User: What surface does this nanobody cover on its target, an HTH arsR-type domain-containing protein from Peptococcaceae?

Target sequence: MEELADIFKALSNPHRLSIFQELLHREGFRVREGHSCCGRHDGRCCVGELGRVVDLAPSTISHHIKELKNAGLINIDKQGSFLYCTVNWDIWQKVVDFFGQ

Starting nanobody: QVQLVESGGGLVQAGGSLRLSCAASGYSISDLNMGWFRQAPGKEREGVAAMLLRGLLILYADSVKGRFTISRDKGKNTVYLQMDSLKPEDTATYYCAANDGSSSYPEFDQWGQGTQVTVSS

Predicted structure:
Amino acid sequence: MEELADIFKALSNPHRLSIFQELLHREGFRVREGHSCCGRHDGRCCVGELGRVVDLAPSTISHHIKELKNAGLINIDKQGSFLYCTVNWDIWQKVVDFFGQ
Amino acid sequence: QVQLVESGGGLVQAGGSLRLSCAASGYSISDLNMGWFRQAPGKEREGVAAMLLRGLLILYADSVKGRFTISRDKGKNTVYLQMDSLKPEDTATYYCAANDGSSSYPEFDQWGQGTQVTVSS
Repeated sequence: MEELADIFKALSNPHRLSIFQELLHREGFRVREGHSCCGRHDGRCCVGELGRVVDLAPSTISHHIKELKNAGLINIDKQGSFLYCTVNWDIWQKVVDFFGQ
Repeated sequence: QVQLVESGGGLVQAGGSLRLSCAASGYSISDLNMGWFRQAPGKEREGVAAMLLRGLLILYADSVKGRFTISRDKGKNTVYLQMDSLKPEDTATYYCAANDGSSSYPEFDQWGQGTQVTVSS
């Protein structure tokens, strides 16, 4: 229950909702031949691309990405100068299960 | 090994409606992540609607929100795409897709043959 409360707190911000919704959309339609994002074809999306899509400055999106990571909603992988974000689907499953009770 | 068969495509006037059906066999659709994708000539295939996490998460492409509705009938083991207020830019081959939901991680890897939808102006 405390884990879910932390998740809901992280999502109580419109920017973090928009970022997380964009990630859900990209990964929720994932196929074997995924679209390229920052040189990756595995469906992962870099922080730079997310900032452009949700129209947020780099420092602003970095802050919100950190909050989503700290809540366990996303994973971050650093490759060179790029940060890549993915949804933690196991954690999101717990949220969805809560509402499907 | 799930088999997916789409039906319901056709020619329709702009502003009209169609309902696509995707009959599944080999697995219960309750155990699958299901989705609809489309591809127009000269364009990349795009996701249209998805029903994930045993039907508890539904996603739509922004371009179809409010006009398209994904639904299912567990008794018929069939997934539907109700397409309302159709526009010429909705013209495409529509594909039903699935994965077996055994992982929380979605990756559509089972596909139907596709059904053509043509929206005339």

Model: It covers a stretch running from helix into loop, target G28 to H35, and a helical patch with target W89, D90, Q93 and V96. CDR2 and CDR3 reach both, while framework residues meet target F29, V31 and H35. Numbering is sequential along each chain, without an antibody scheme. All structures and binding effects here are computed, not measured.

User: What does L53F/Y105Q do? Binder L53 rests against target W89, Q93 and V96, while Y105 touches target W89 and hydrogen-bonds to R30.

Model: The calculation disfavors it. F53 adds target W92, but Q105 gives up R30, and binder L57 leaves W89. Those losses may outweigh the addition, though neither mutation can be blamed individually.

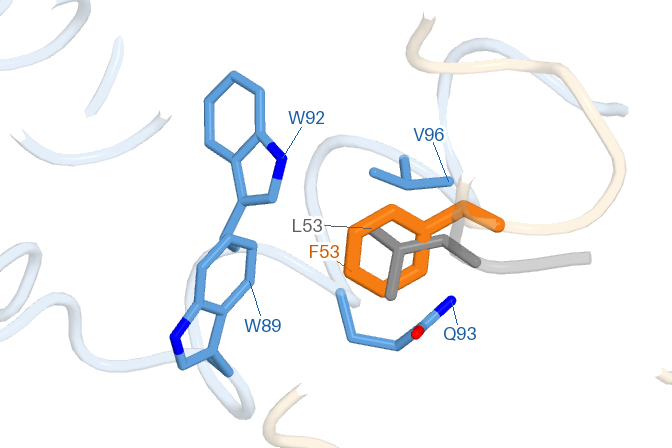
L53F near target W89, W92, Q93 and V96, with the old side chain gray, the new one orange and target residues blue. Only one of the repeated predictions is pictured each time, with dashes for its possible hydrogen bonds; the text goes by what most predictions agree on, which may be fewer bonds.

User: And F108L? This CDR3 phenylalanine lies against target F29 and pairs its backbone with that of R30.

Model: That is a large predicted loss, and the model cannot place the binder reliably. Leucine keeps the hydrophobicity, so the flat ring may be what matters beside F29.

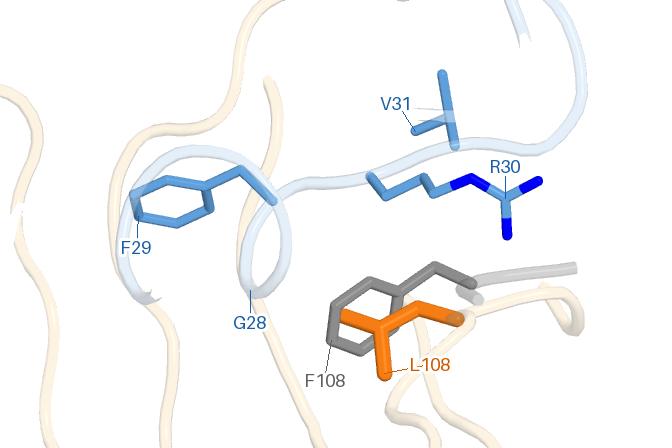
F108L with target G28, F29, R30 and V31.

User: How about Y105W, at the tyrosine touching target R30 and W89?

Model: It is predicted to impair binding, and no trustworthy pose emerges. The larger ring may fit poorly, but there are no contacts to confirm that.

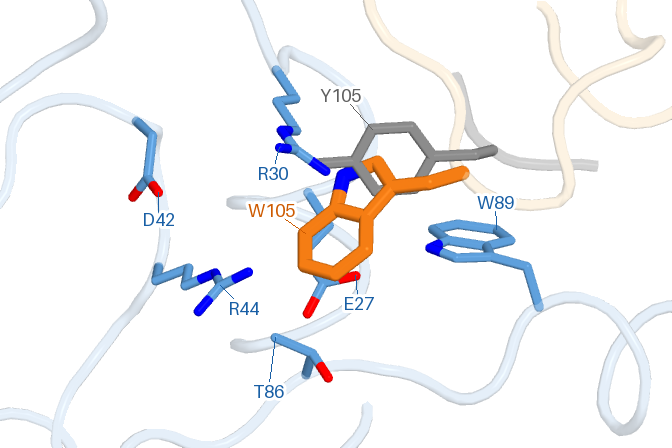
Y105W with target residues including R30 and W89.

User: What about G55W/F108Y? G55 in CDR2 has no stable contact, and F108 meets target F29 and R30.

Model: Predicted affinity rises, and this variant becomes the working design. W55 lies against target W89 and W92, bonding to W92 through its backbone and also to Q93. Y108 keeps F29 and hydrogen-bonds to the target G28 backbone, though the R30 pairing drops out.

Binder R54 gains a bond to target Q93 and L57 reaches L24, while binder E44 loses its bond to target H35 and L53 leaves Q93 and V96. The new aromatic packing is a plausible cause, but this variant cannot apportion credit.

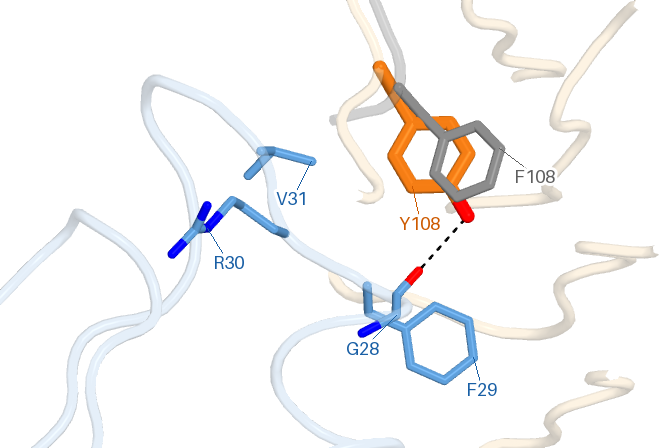
F108Y with target G28, F29, R30 and V31.

User: N99 in CDR3 has no lasting contact with the target. What happens with N99A?

Model: The model gives a predicted gain, so A99 joins the working design. It makes no steady contact either, but binder W55 now rests on target Q93, E107 reaches R32, and Y108 restores the backbone pairing with R30. The effect is probably indirect, perhaps through how CDR3 settles.

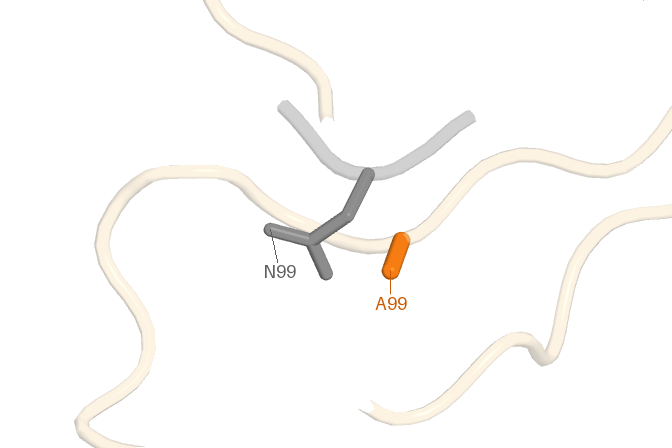
N99A, with no target residue near enough to draw.

User: Binder D109 sits against target R32. How does D109W fare?

Model: It is less likely to bind, by the model, although W109 still touches R32. A bulky, mostly nonpolar ring may suit that charged neighbor less than a smaller polar group does.

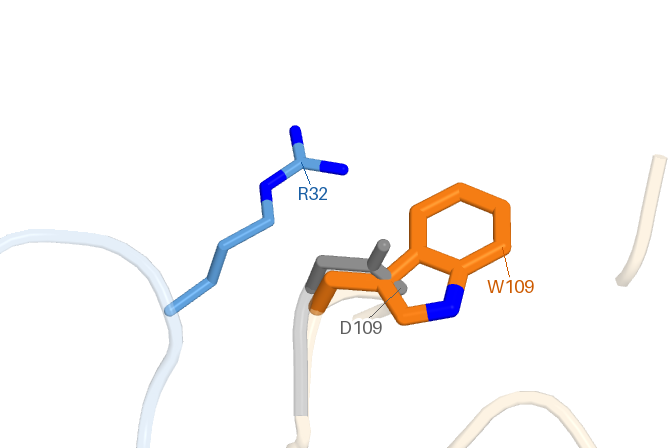
D109W beside target R32.

User: And S104E? In the working design, S104 only grazes target W89 and D90.

Model: Predicted affinity falls. E104 puts a negative charge near target D90, so repulsion is a likely contributor.

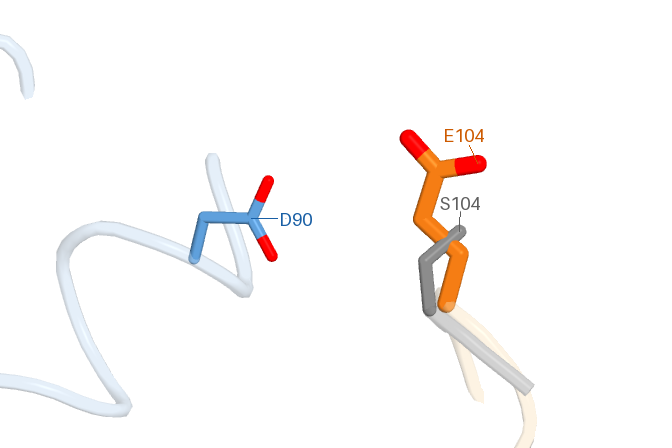
S104E beside target D90.

User: What does S104W make of that same light contact?

Model: The calculation disfavors this too. W104 lies against target W89 and D90, and binder L59 reaches L24. However, binder Y105 leaves target W89, L52 leaves G28, and W55 loses its bond to Q93. Extra bulk here seems to unsettle existing contacts.

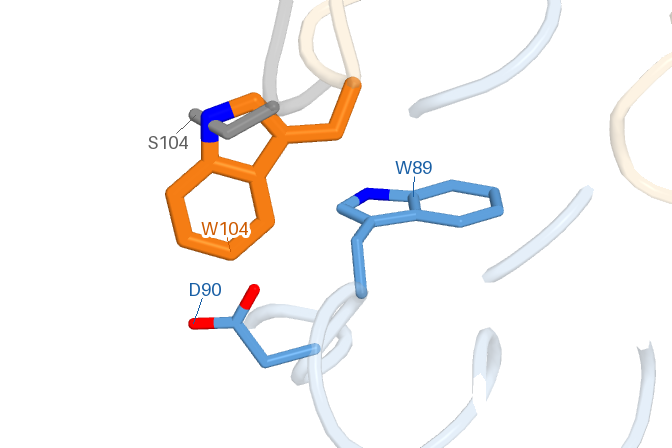
S104W with target W89 and D90.

User: What about A50D/L57V in CDR2? A50 touches target F29, and L57 touches W89.

Model: It is far less likely to bind, by the model, which finds no dependable pose. Burying a charge beside F29 could be costly, as could shortening the leucine, but the two effects cannot be separated.

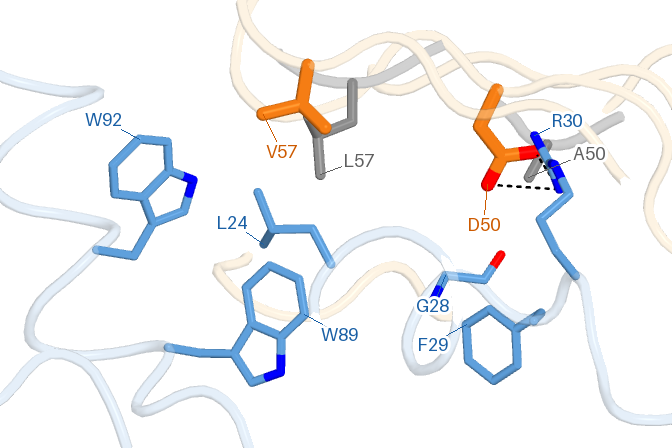
A50D/L57V with target L24, G28, F29, R30, W89 and W92.

User: What happens with W55G alone? W55 covers target W89, W92 and Q93, bonding to the latter two.

Model: Predicted affinity falls sharply. G55 holds no stable contact, and binder R54 loses its bond to target Q93, although S104 settles against W89. With Y108 and A99 still present, this isolates the tryptophan as a major contributor.

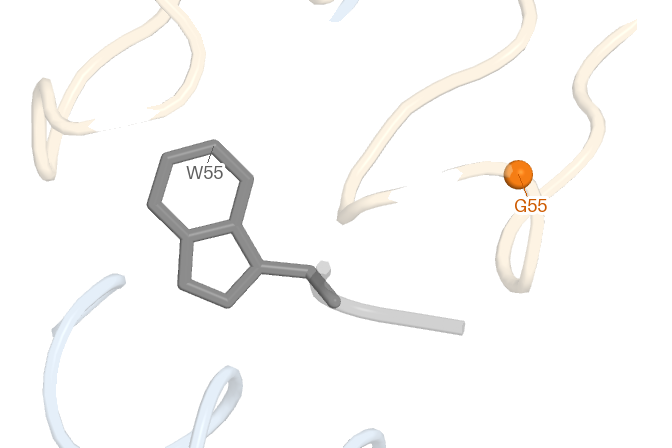
W55G, with the old binder overlaid on the new pose and no target residue close enough to draw.

User: And A50S, at the alanine against target F29?

Model: It is favored by the calculation and enters the working design. S50 keeps F29 and hydrogen-bonds to the target G28 backbone, while binder Y108 gives up its own bond there. Binder E107 also settles against target R30 and V31. A small, neutral hydroxyl probably satisfies the backbone without crowding F29 or burying a charge.

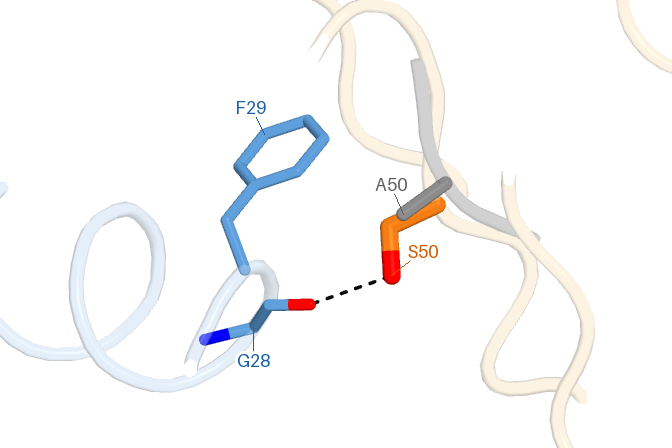
A50S with target G28 and F29.

User: How does W55G/A99G do? W55 now also bonds to the target W89 backbone, besides holding W92 and Q93, while A99 has no steady contact.

Model: The predicted loss is large, with no reliable pose. Removing W55 was already costly and could account for it, so the effect of G99 remains unknown.

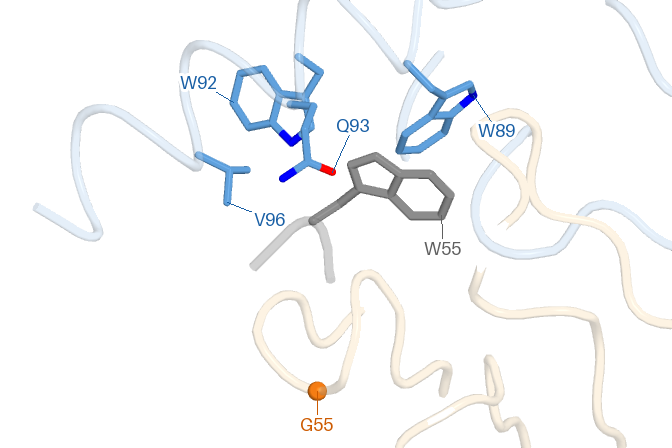
W55G against target W89, W92, Q93 and V96, with the variant overlaid on the earlier design's pose.

User: What about W55V, at that same contact with target W89, W92 and Q93?

Model: It is predicted to impair binding severely. V55 still touches W89 and W92, but the tryptophan's hydrogen bonds vanish, as does binder R54's bond to Q93. Binder L52 shifts from target G28 to W89, and Y105 bonds to R30 as E107 loses its packing there. Hydrophobicity alone seems insufficient without tryptophan's broad ring and hydrogen bonding.

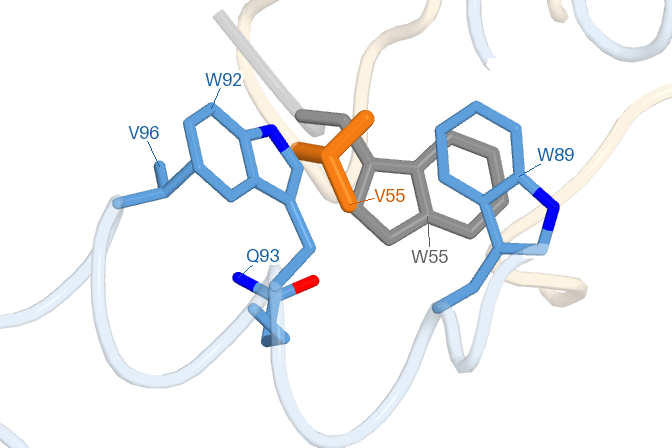
W55V with target W89, W92, Q93 and V96.

User: Binder L56 touches target V96. What does L56V do?

Model: Predicted binding is about the same, so L56 stays. V56 still reaches V96, binder L52 trades target G28 for W89, and the binder Y60 backbone bonds to target H25. Either aliphatic side chain seems adequate.

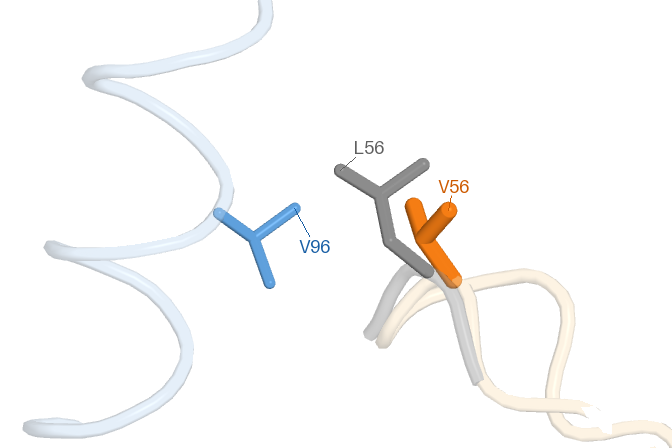
L56V beside target V96.

User: D109 now forms a salt bridge with target R32. How about D109E?

Model: The calculation sees no real difference, and D109 is kept. E109 preserves both the packing and the bridge, presumably because the flexible arginine accommodates either length.

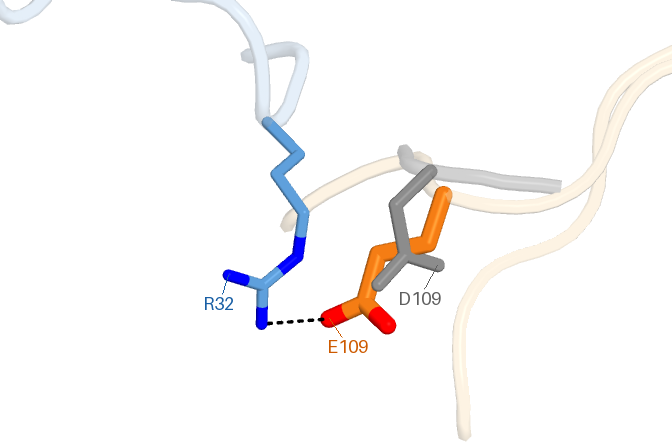
D109E beside target R32.

User: And L59I, where the leucine lies over target G28 and F29?

Model: Predicted affinity holds level, leaving the working design unchanged. I59 keeps F29 and swaps G28 for H25. Binder Y60 bonds to target H25 while L52 leaves G28, so the exchanges may roughly cancel.

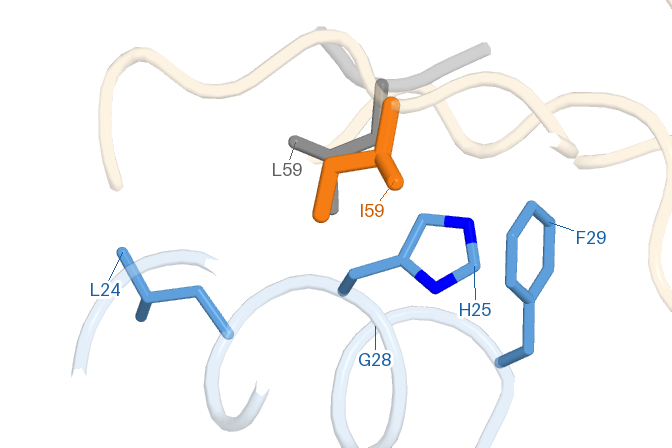
L59I with target L24, H25, G28 and F29.

User: What does L59M/P106Y do? L59 meets target G28 and F29, and P106 rests on W89.

Model: This is a predicted loss. M59 extends to target L24 and H25, and Y106 bonds to the E27 backbone. But neither Y106 nor Y105 now touches target W89, binder L52 leaves G28, and W55 loses its packing against Q93. Uncovering W89 may be the cost, though neither mutation is isolated.

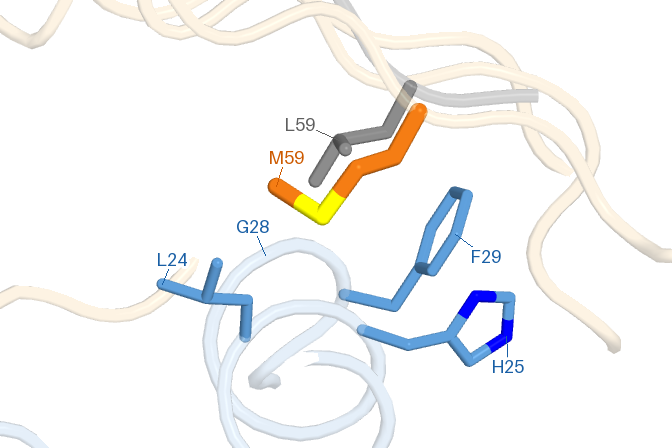
L59M with target L24, H25, G28 and F29.

User: What about D109Q, at the salt bridge to target R32?

Model: The prediction hardly moves, and D109 remains. Q109 touches R32 and hydrogen-bonds to it, suggesting that a neutral polar partner suffices. Binder L59 and Y60 pick up target H25, while E107 loses its packing against R30.

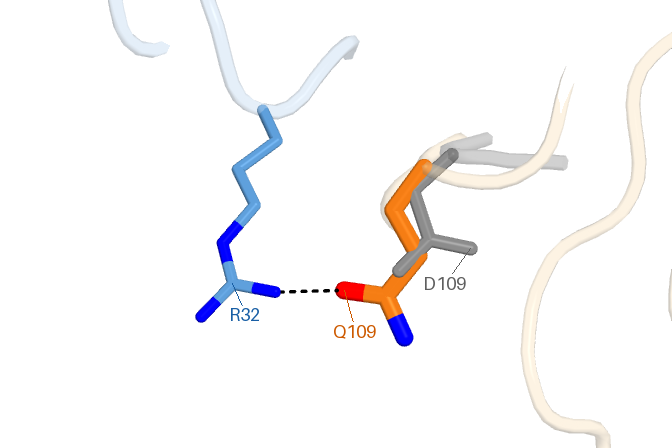
D109Q beside target R32.

User: And Y105Q alone? Y105 currently lies against target R30 and W89.

Model: Predicted binding is essentially unchanged, so Y105 stays. Q105 keeps W89 and hydrogen-bonds to R30, though binder E107 loses packing against target R30 and V31. The ring appears dispensable here. That casts suspicion on L53F in the earlier pair, but the background has since changed.

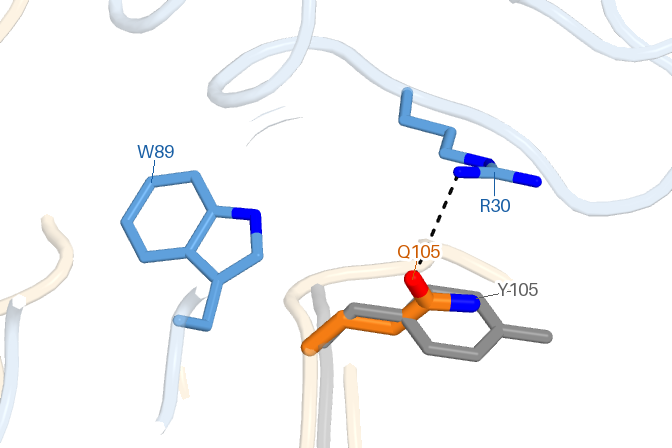
Y105Q with target R30 and W89.

User: Which design comes out best overall?

Model: The working design carrying A50S/G55W/N99A/F108Y. It is far more likely to bind than the start, by the model, although confidence in its interface is only moderate.

Final sequence: QVQLVESGGGLVQAGGSLRLSCAASGYSISDLNMGWFRQAPGKEREGVASMLLRWLLILYADSVKGRFTISRDKGKNTVYLQMDSLKPEDTATYYCAAADGSSSYPEYDQWGQGTQVTVSS

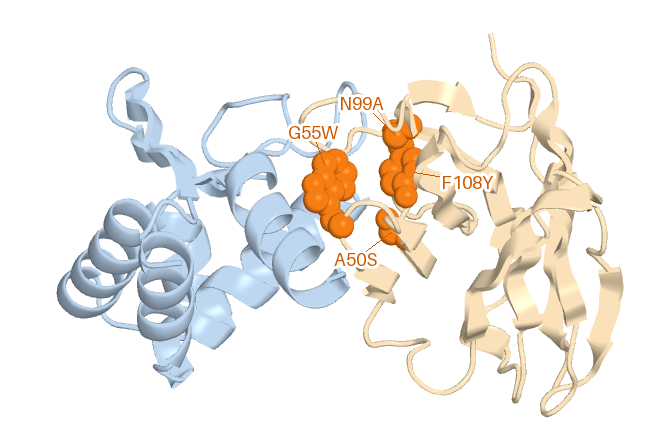
The final complex, with the target pale blue, the binder pale orange and side chains that differ from the start as orange spheres.

User: So what does this target want from a binder?

Model: The predictions favor covering two aromatic patches. At target W89, W92 and Q93, they call for tryptophan at binder position 55, supported by R54, L57 and P106. Around target F29, they favor a ring at binder 108, a small neutral hydrogen-bond donor at 50 and an aliphatic residue at 59, with framework F37 and W111 covering target V31.

Along target R30 to R32, the preferred design pairs backbones through Y108 and forms salt bridges through E107 and D109, though a neutral polar residue also serves at 109. Binder 56 accepts leucine or valine, 105 accepts tyrosine or glutamine, and 99 does better with alanine than asparagine.

The predictions argue against shrinking W55, leucine at 108, tryptophan at 104, 105 or 109, and negative charge beside target D90. More tentatively, they discourage burying a charge next to target F29 or trading away coverage of W89 for contacts elsewhere.